The target is a DUF3775 domain-containing protein from Rhodobacterales: MLTLSPAVIATVILRARKFDAGVPSSGHARELRAFIASLNDDEKAELTAVMWIGRETFEPSELAEAIQTAKAEATVPTEDYLLGIPMLADHLEDGLNAMGVTLEEAEEDIFPSV

The starting design is an 89-residue minibinder: SSESERRKARLRELLERLMEAGGGPASEPYLSQLEELVESVPEEEFDEFEAAVKRQIRLTELKHGRALPEEVFERIMAILRRVARRLGR

Predicted complex (target, then binder):
């Protein structure tokens, strides 16, 4: 079970898509790195696990193992590893979807309808 | 089995070479060797070996603190999918 808010994952996705779409900003990567760096160790491991599920190198049913692997095997800060993943936003969105949460649902926690 | 362990050792070596090669033509010999390795796996061992490939990708990336080039990662996953499809999985 994830303790990480879907809104946090959606925030990472939305900010990462600015890189992928080629939106120019010297600060986008720095801001996203800082955002991820501000998460606690459990949240960082969960974010990595969602990305791996989206890349299909873990199955959704293996979430607990994915989280443990992210904690046990890291050699660099999570933010540095994740910022280097090609197509990070796509993988995170695919991972959310595989776990039964759409990006639209996660975005509602950021931008509530009411 | 000792043959299964030899395959996993070869897999680990190939992933290290792929990480070092960095994509493009330098990666092609190692991708070919990896394809050959995956194709050599007995049908009854394929699911375990497929999981081992996925695990080794993650471990190699974590060890080096960086991702495989996207083209390399996608080629590895394509090899797995093609062999899995051939085996009816």
């Amino acid at each position: 079970m994830l303790t990480l808010s879907p809104a946090v994952i959606a925030t990472v996705i939305l900010r990462a898509r600015k890189f992928d779409a080629g939106v120019p900003s010297s600060g986008h990567a720095r801001e996203l790195r800082a955002f991820i760096a501000s998460l606690n160790d459990d949240e960082k491991a969960e974010l990595t696990a969602v990305m791996w599920i989206g890349r299909e190198t873990f199955e959704p049913s293996e979430l607990a193992e994915a989280i443990q692997t992210a904690k046990a095997e890291a050699t660099v800060p999570t933010e540095d590893y994740l910022l280097g993943i090609p197509m990070l936003a796509d993988h995170l969105e695919d991972g959310l979807n595989a776990m039964g949460v759409t990006l639209e649902e996660a975005e509602e926690d950021i931008f509530p309808s009411v | 089995s000792s043959e299964s362990e030899r395959r996993k050792a070869r897999l680990r070596e190939l992933l290290e070479r792929l990480m070092e090669a960095g994509g493009g033509p330098a990666s092609e010999p190692y991708l070919s060797q990896l394809e050959e390795l995956v194709e050599s796996v007995p049908e009854e061992e394929f699911d375990e070996f497929e999981a081992a490939v996925k695990r080794q990708i993650r471990l190699t990336e974590l060890k080096h603190g960086r991702a495989l080039p996207e083209e390399v990662f996608e080629r590895i996953m394509a090899i797995l999918r093609r062999v899995a499809r051939r085996l009816g999985r």

The site combines helical residues of the target, including Trp52, Arg55, Glu73 and Tyr81, with loop residues from Glu56 to Glu59, around Thr75, and at Ile85 and Pro86. The binder meets this surface with its third helix, its fourth helix and the loop between them. Each step makes a substitution in the baseline, the best design so far. Nothing here has been tested at the bench: the structures and all changes in binding are computed.

The first step is p.Phe73Arg, in the binder's fourth helix, where the phenylalanine rests against target Arg55 and Thr57. The variant is predicted to bind far more weakly and is set aside. It cannot be placed on the target with confidence, so its contacts are unknown. Plausibly, a positive charge is poorly tolerated so close to the target's own Arg55.

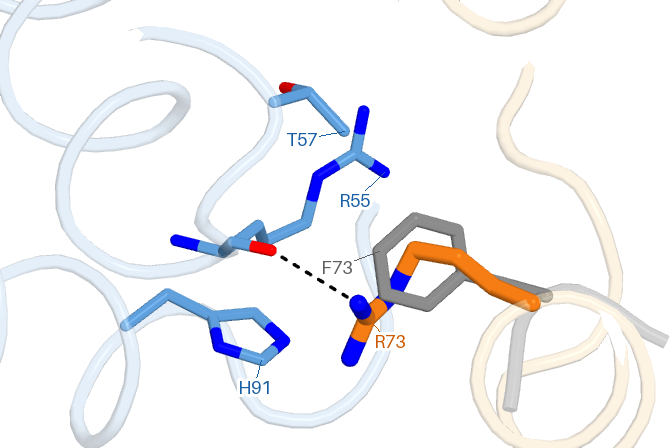
The p.Phe73Arg substitution, with the old side chain in gray, the new one in orange, and target Arg55, Thr57 and His91 in blue. These views use one predicted model apiece and draw its polar contacts as dashes; the description keeps to bonds found in a majority of the models.

In the binder's connecting loop, p.Ala67Leu enlarges an alanine that touches target Ile85. This is computed to be highly unfavorable, and alanine stays. No reliable bound arrangement emerges, but one possibility is that the loop lies too close to the target to accommodate much more than a methyl group here.

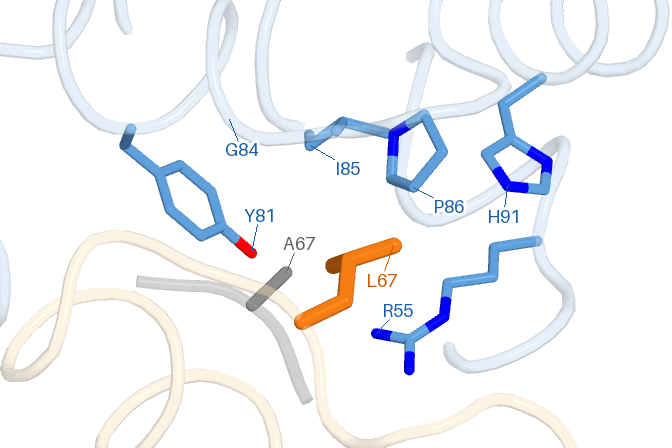
The p.Ala67Leu substitution among target residues including Tyr81, Gly84, Ile85 and Pro86.

Next, p.Glu70His replaces a fourth-helix glutamate that lies against target Pro86. The result is expected to be a stronger binder and becomes the baseline. His70 touches the same proline, so the contacts alone do not explain the gain. An imidazole ring may simply be a better neighbor for the nonpolar proline ring than a carboxylate, which prefers to remain in water.

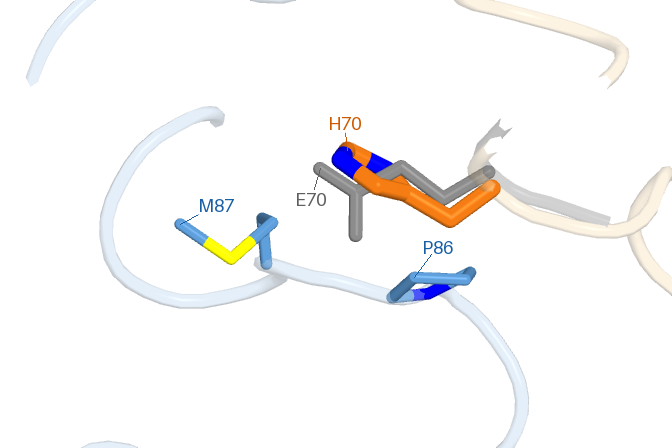
The p.Glu70His substitution beside target Pro86 and Met87.

Binder Glu61, in the third helix, forms a salt bridge with target Arg55 and both hydrogen-bonds to and leans on target Tyr81. The substitution p.Glu61Asp shortens it by a methylene group. Predicted binding is much weaker, so glutamate is retained. Aspartate makes the same kinds of contact with the same partners, leaving the loss without a clear cause. Perhaps the shorter side chain reaches them only with strained geometry.

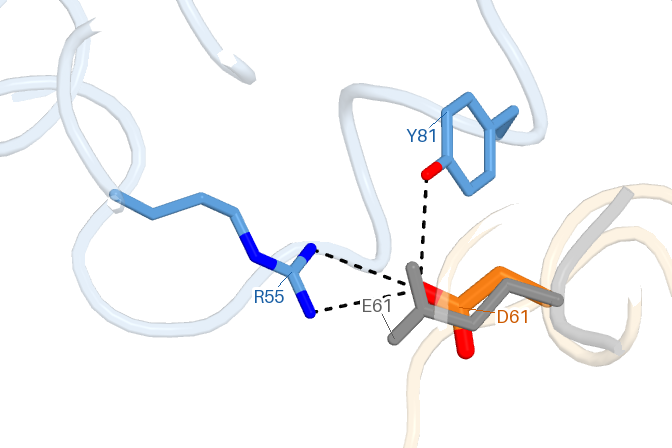
The p.Glu61Asp substitution with target Arg55 and Tyr81.

With p.Gly65Phe, an aromatic ring is added at a loop glycine that only grazes target Thr75, Val76 and Tyr81. The variant is expected to be a far weaker binder and is dropped. Phe65 settles against target Val76 and binder Ala67 gains contact with target Pro86, but the backbone hydrogen bond from binder Leu62 to target Thr75 disappears. Glycine allows backbone angles that other residues resist, so replacing it may distort the turn at a cost the added packing cannot repay.

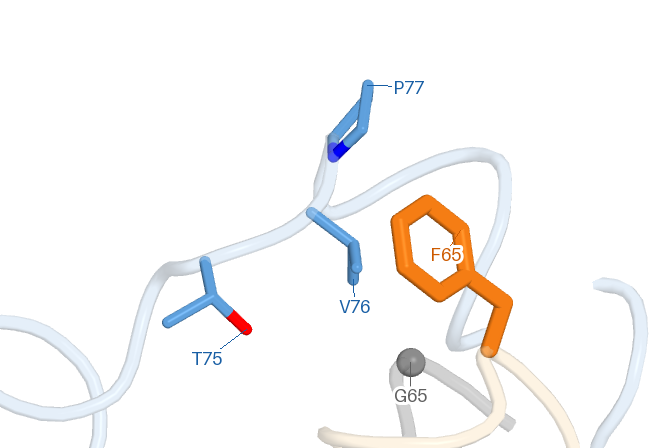
The p.Gly65Phe substitution near target Thr75, Val76 and Pro77.

In the third helix, p.Lys54Thr replaces a lysine that hydrogen-bonds to the backbone of target Glu56 and lies along Glu56 and Thr57. The change is computed to be very unfavorable, and the baseline stands. Threonine keeps only the contact with Thr57. It is probably too short to reach the Glu56 backbone, and it also removes a positive charge from beside an acidic loop.

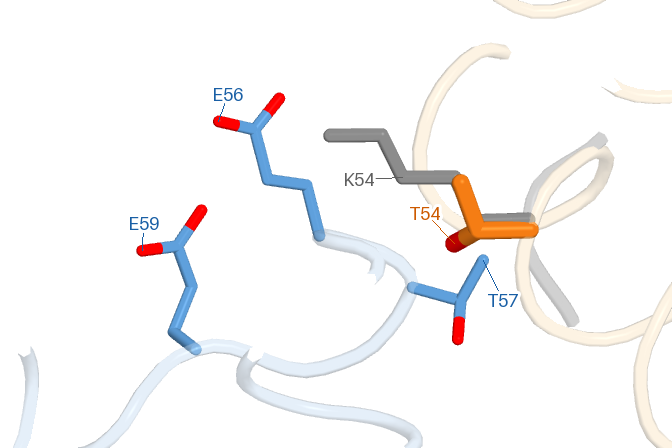
The p.Lys54Thr substitution facing target Glu56, Thr57 and Glu59.

The next step, p.Ala67Ile, returns to the loop alanine that sits against target Ile85. This design is predicted to bind much more weakly and is not kept. As with leucine, its position on the target is too uncertain to read contacts from. The similar result with a differently branched side chain suggests that size is the difficulty.

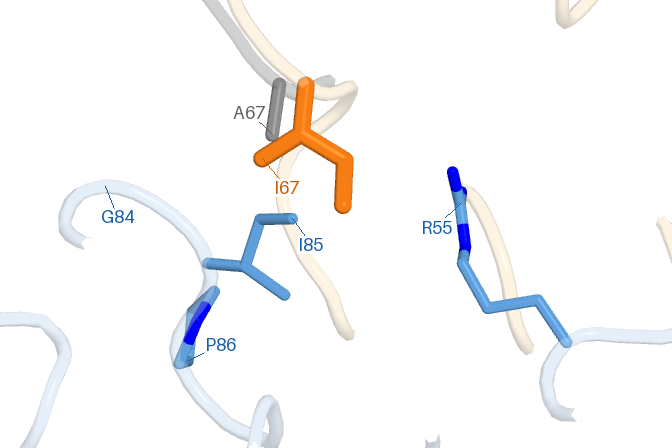
The p.Ala67Ile substitution with target Arg55, Gly84, Ile85 and Pro86.

Binder Arg81, in the fourth helix, makes a salt bridge with target Glu56, and p.Arg81Lys exchanges it for another basic residue. Predicted binding is about the same, so the baseline keeps arginine. Lysine makes only glancing contact with Glu56, which suggests that this salt bridge contributes little. Ion pairs often gain hardly more from each other than they would from water.

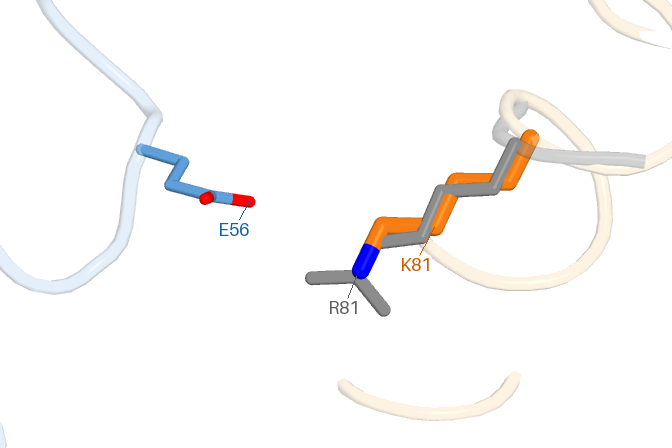
The p.Arg81Lys substitution opposite target Glu56.

Near the end of the third helix, p.Leu62Met alters a leucine that nestles against target Trp52, Glu73 and Tyr81 while its backbone hydrogen-bonds to target Thr75. A weaker binder is expected, and leucine remains. Methionine preserves the hydrogen bond and the contacts with Trp52 and Glu73, but touches target Ala74 in place of Tyr81. The branched leucine probably fills the space between the aromatic rings better than a flexible, unbranched chain.

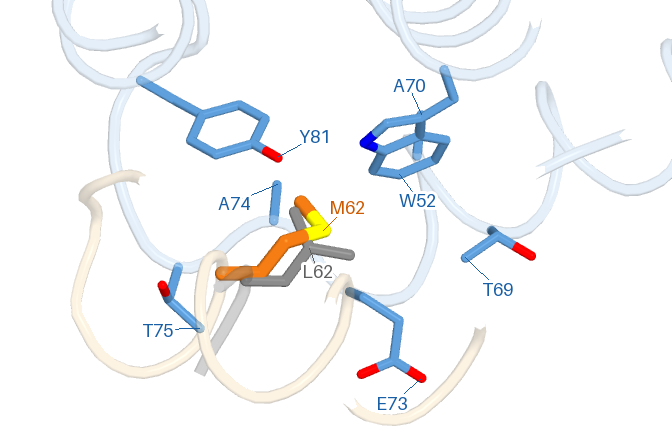
The p.Leu62Met substitution among target residues including Trp52, Glu73, Ala74, Thr75 and Tyr81.

Back in the loop, p.Arg66Tyr replaces an arginine that just brushes target Tyr81. The substitution is computed to be neutral and is not carried forward. The new tyrosine engages Tyr81 no more closely than arginine does. Placing aromatic residues near each other is evidently not enough to make them stack.

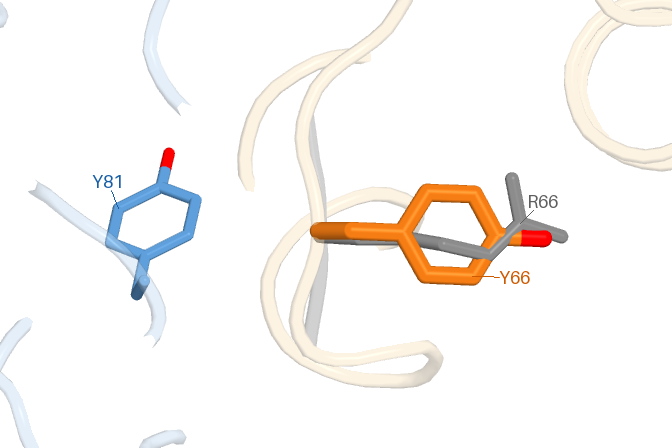
The p.Arg66Tyr substitution near target Tyr81.

Binder Arg58, in the third helix, lies across target Trp52, Thr57 and Phe58 and hydrogen-bonds to the Thr57 backbone. The substitution p.Arg58Ile makes it shorter and nonpolar. The variant is predicted to bind far more tightly and becomes the baseline, with His70 still in place. Ile58 gives up the hydrogen bond but covers the same residues. Meanwhile, binder Arg55 gains a hydrogen bond to the target Thr57 backbone and contact with Phe58, and binder Lys54 regains a salt bridge to target Glu59 seen in the starting design. A compact hydrocarbon likely suits this aromatic patch and may leave room for its neighbors to make the polar contacts.

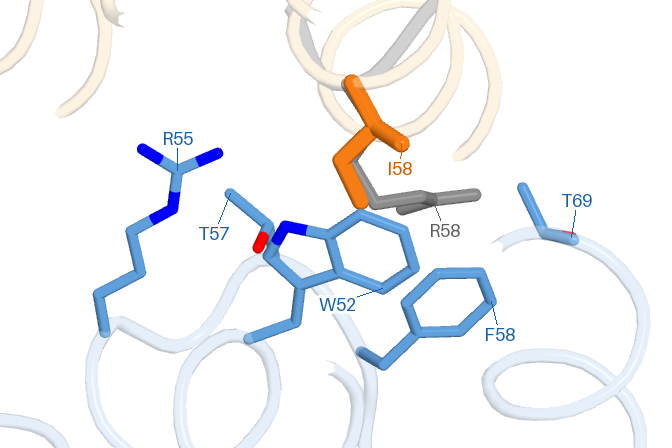
The p.Arg58Ile substitution with target residues including Trp52, Thr57 and Phe58.

On this baseline, p.Arg66Met revisits the loop arginine, which still has only marginal contact with target Tyr81. No appreciable change in binding is predicted, and arginine stays. Methionine also only skims Tyr81. Charged, aromatic and nonpolar side chains have now behaved alike here, probably because the position is peripheral to the interface.

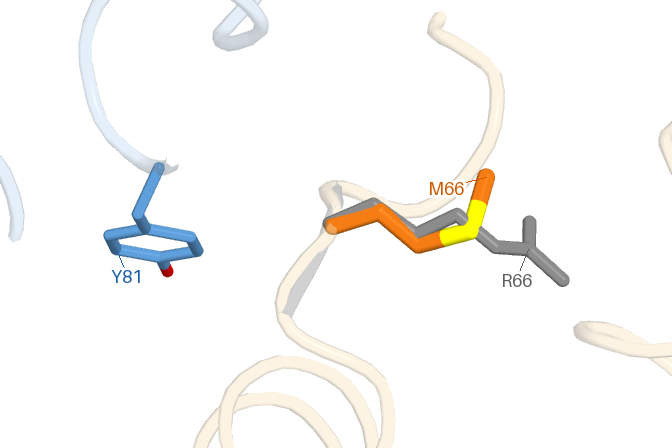
The p.Arg66Met substitution alongside target Tyr81.

The substitution p.Lys63Leu falls at the end of the third helix. This lysine makes a backbone hydrogen bond to target Thr75 in the starting design, but scarcely meets it in the current baseline. The variant is expected to bind about equally well and is not adopted. Leucine has just as little contact with Thr75, so its nonpolar surface seems to find nothing to cover.

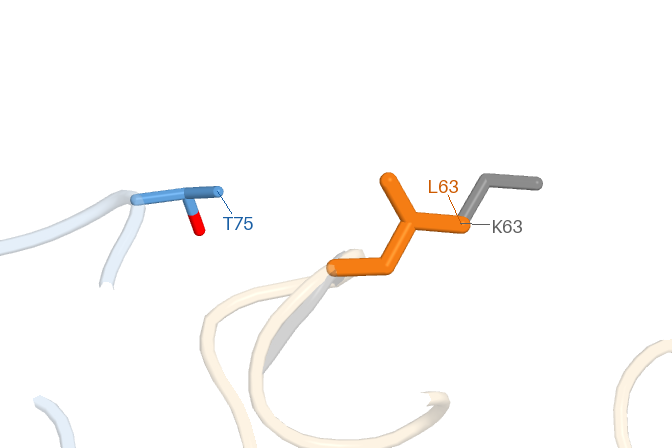
The p.Lys63Leu substitution next to target Thr75.

With p.Phe73Met, a flexible side chain replaces the fourth-helix ring that rests on target Arg55 and Thr57. The computed effect is negligible, and phenylalanine is kept. Met73 touches target Arg55 but not Thr57, and the binder's own Arg55 loses its hydrogen bond to the Thr57 backbone. Set beside the arginine variant, this suggests that position 73 needs nonpolar bulk, though not necessarily a ring.

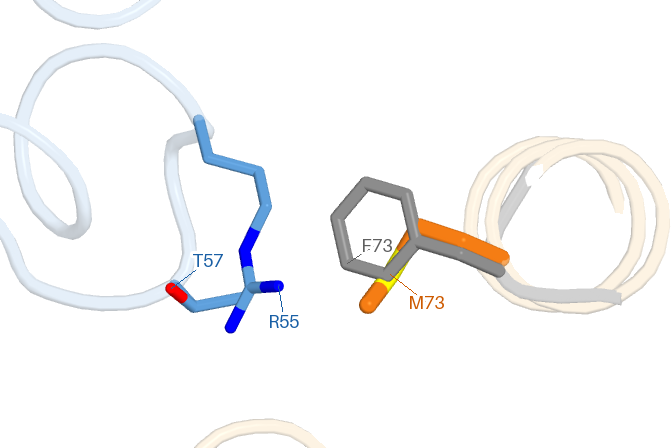
The p.Phe73Met substitution with target Arg55 and Thr57.

In the third helix, p.Leu59Gln puts an amide where leucine presses against target Glu73. Predicted affinity holds roughly level, and the baseline is unchanged. Glutamine trades the packing contact for a hydrogen bond to Glu73. The exchange may be even because both partners must give up hydrogen bonds to water to form it.

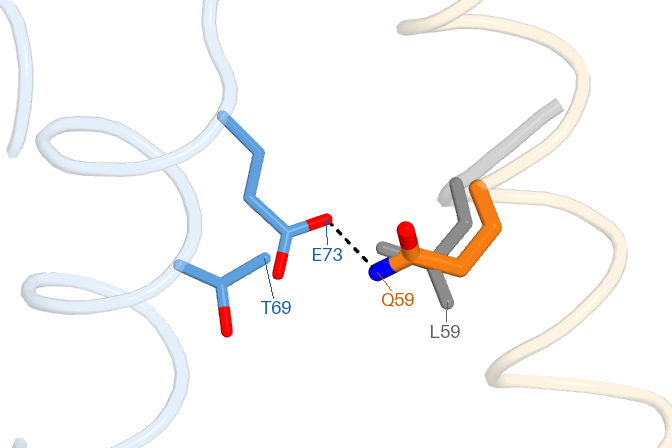
The p.Leu59Gln substitution near target Thr69 and Glu73.

Binder Arg55, also in the third helix, hydrogen-bonds to the target Thr57 backbone, lies against Phe58 and forms salt bridges with target Glu62 and Glu65. The substitution p.Arg55Asn makes it short and uncharged. The design is expected to be a comparable binder, and arginine is retained. Asparagine has no persistent contact with the target, and the salt bridge between binder Lys54 and target Glu59 is lost too. The contacts do not explain why this costs so little, a reminder that a well-connected residue can be dispensable.

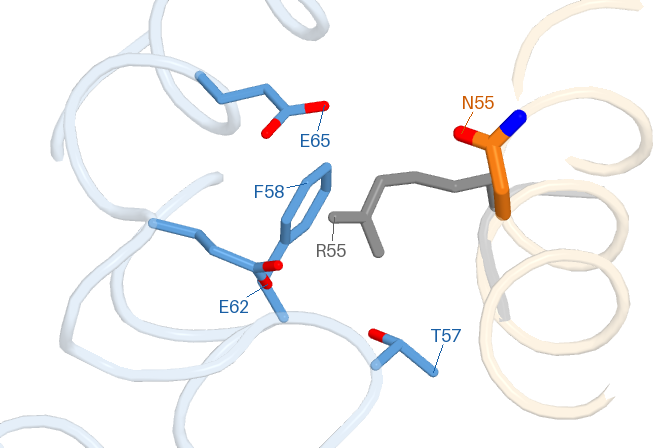
The p.Arg55Asn substitution facing target Thr57, Phe58, Glu62 and Glu65.

In the fourth helix, p.Met77Leu changes a methionine that leans on target Glu56. This is computed to be neither favorable nor unfavorable, so methionine stays. Leucine loses that contact and only brushes target Arg55, while binder Lys54 again loses its salt bridge to target Glu59. Neither interaction appears essential.

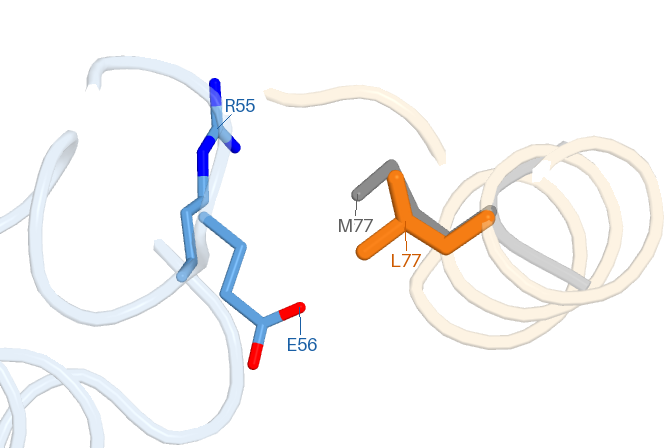
The p.Met77Leu substitution beside target Arg55 and Glu56.

The substitution p.Ala67Ile is now made in the baseline containing Ile58, where the loop alanine still touches target Ile85. The variant is predicted to bind far more weakly and is discarded. This time the contacts can be read: Ile67 meets target Tyr81 and Ile85, but binder Glu61 no longer packs against Tyr81 and binder His70 leaves target Pro86. The extra bulk seems to push neighboring residues off their partners, consistent with the earlier results at this position.

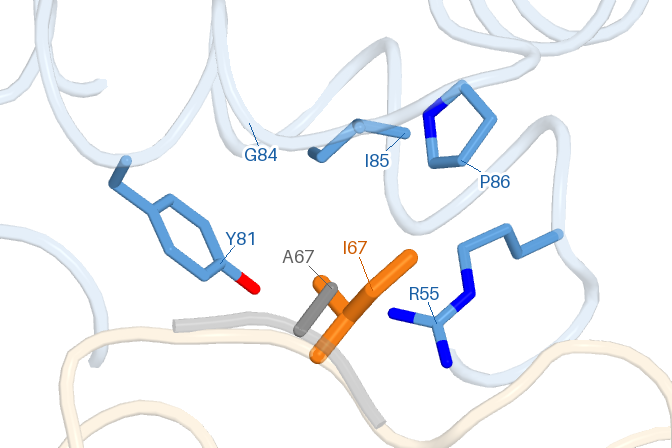
The p.Ala67Ile substitution among target Arg55, Tyr81, Gly84, Ile85 and Pro86.

The best design overall is p.Arg58Ile/p.Glu70His. It is predicted to bind far more tightly than the starting design, and its interface is modelled with confidence.

Its sequence is: SSESERRKARLRELLERLMEAGGGPASEPYLSQLEELVESVPEEEFDEFEAAVKRQIILTELKHGRALPHEVFERIMAILRRVARRLGR

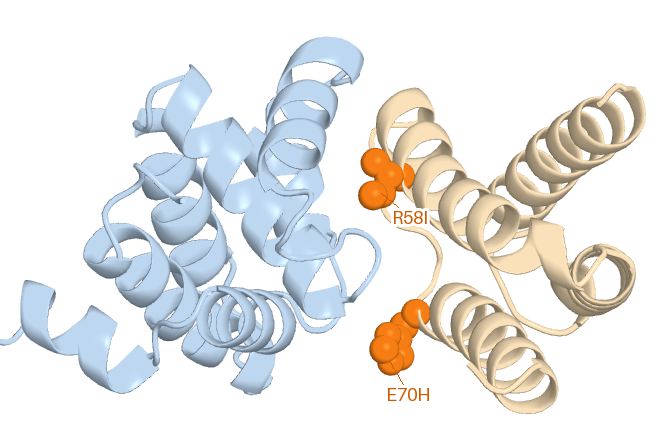
The whole final complex, with the target in pale blue, the binder in pale orange, and the side chains introduced by p.Arg58Ile/p.Glu70His as orange spheres.

For this target, the predictions favor a binder whose third helix presents branched nonpolar side chains to the aromatic residues: Ile58 against target Trp52 and Phe58, and Leu62 against target Trp52 and Tyr81. Alongside them, they favor charged residues with enough reach, namely Lys54 for the backbone of target Glu56 and Glu61 for target Arg55 and Tyr81. In the binder's fourth helix, histidine is preferred to glutamate at position 70, over target Pro86, and position 73 accepts a nonpolar residue such as phenylalanine or methionine. The binder's loop fares best with the small Gly65 and Ala67.

Binder positions 55, 59, 63, 66, 77 and 81 tolerate the individual substitutions tried, with no predicted gain. The changes the predictions argue against are adding bulk at 65 or 67, shortening the side chain at 54 or 61, exchanging Leu62 for methionine, and placing arginine at 73, beside the target's Arg55.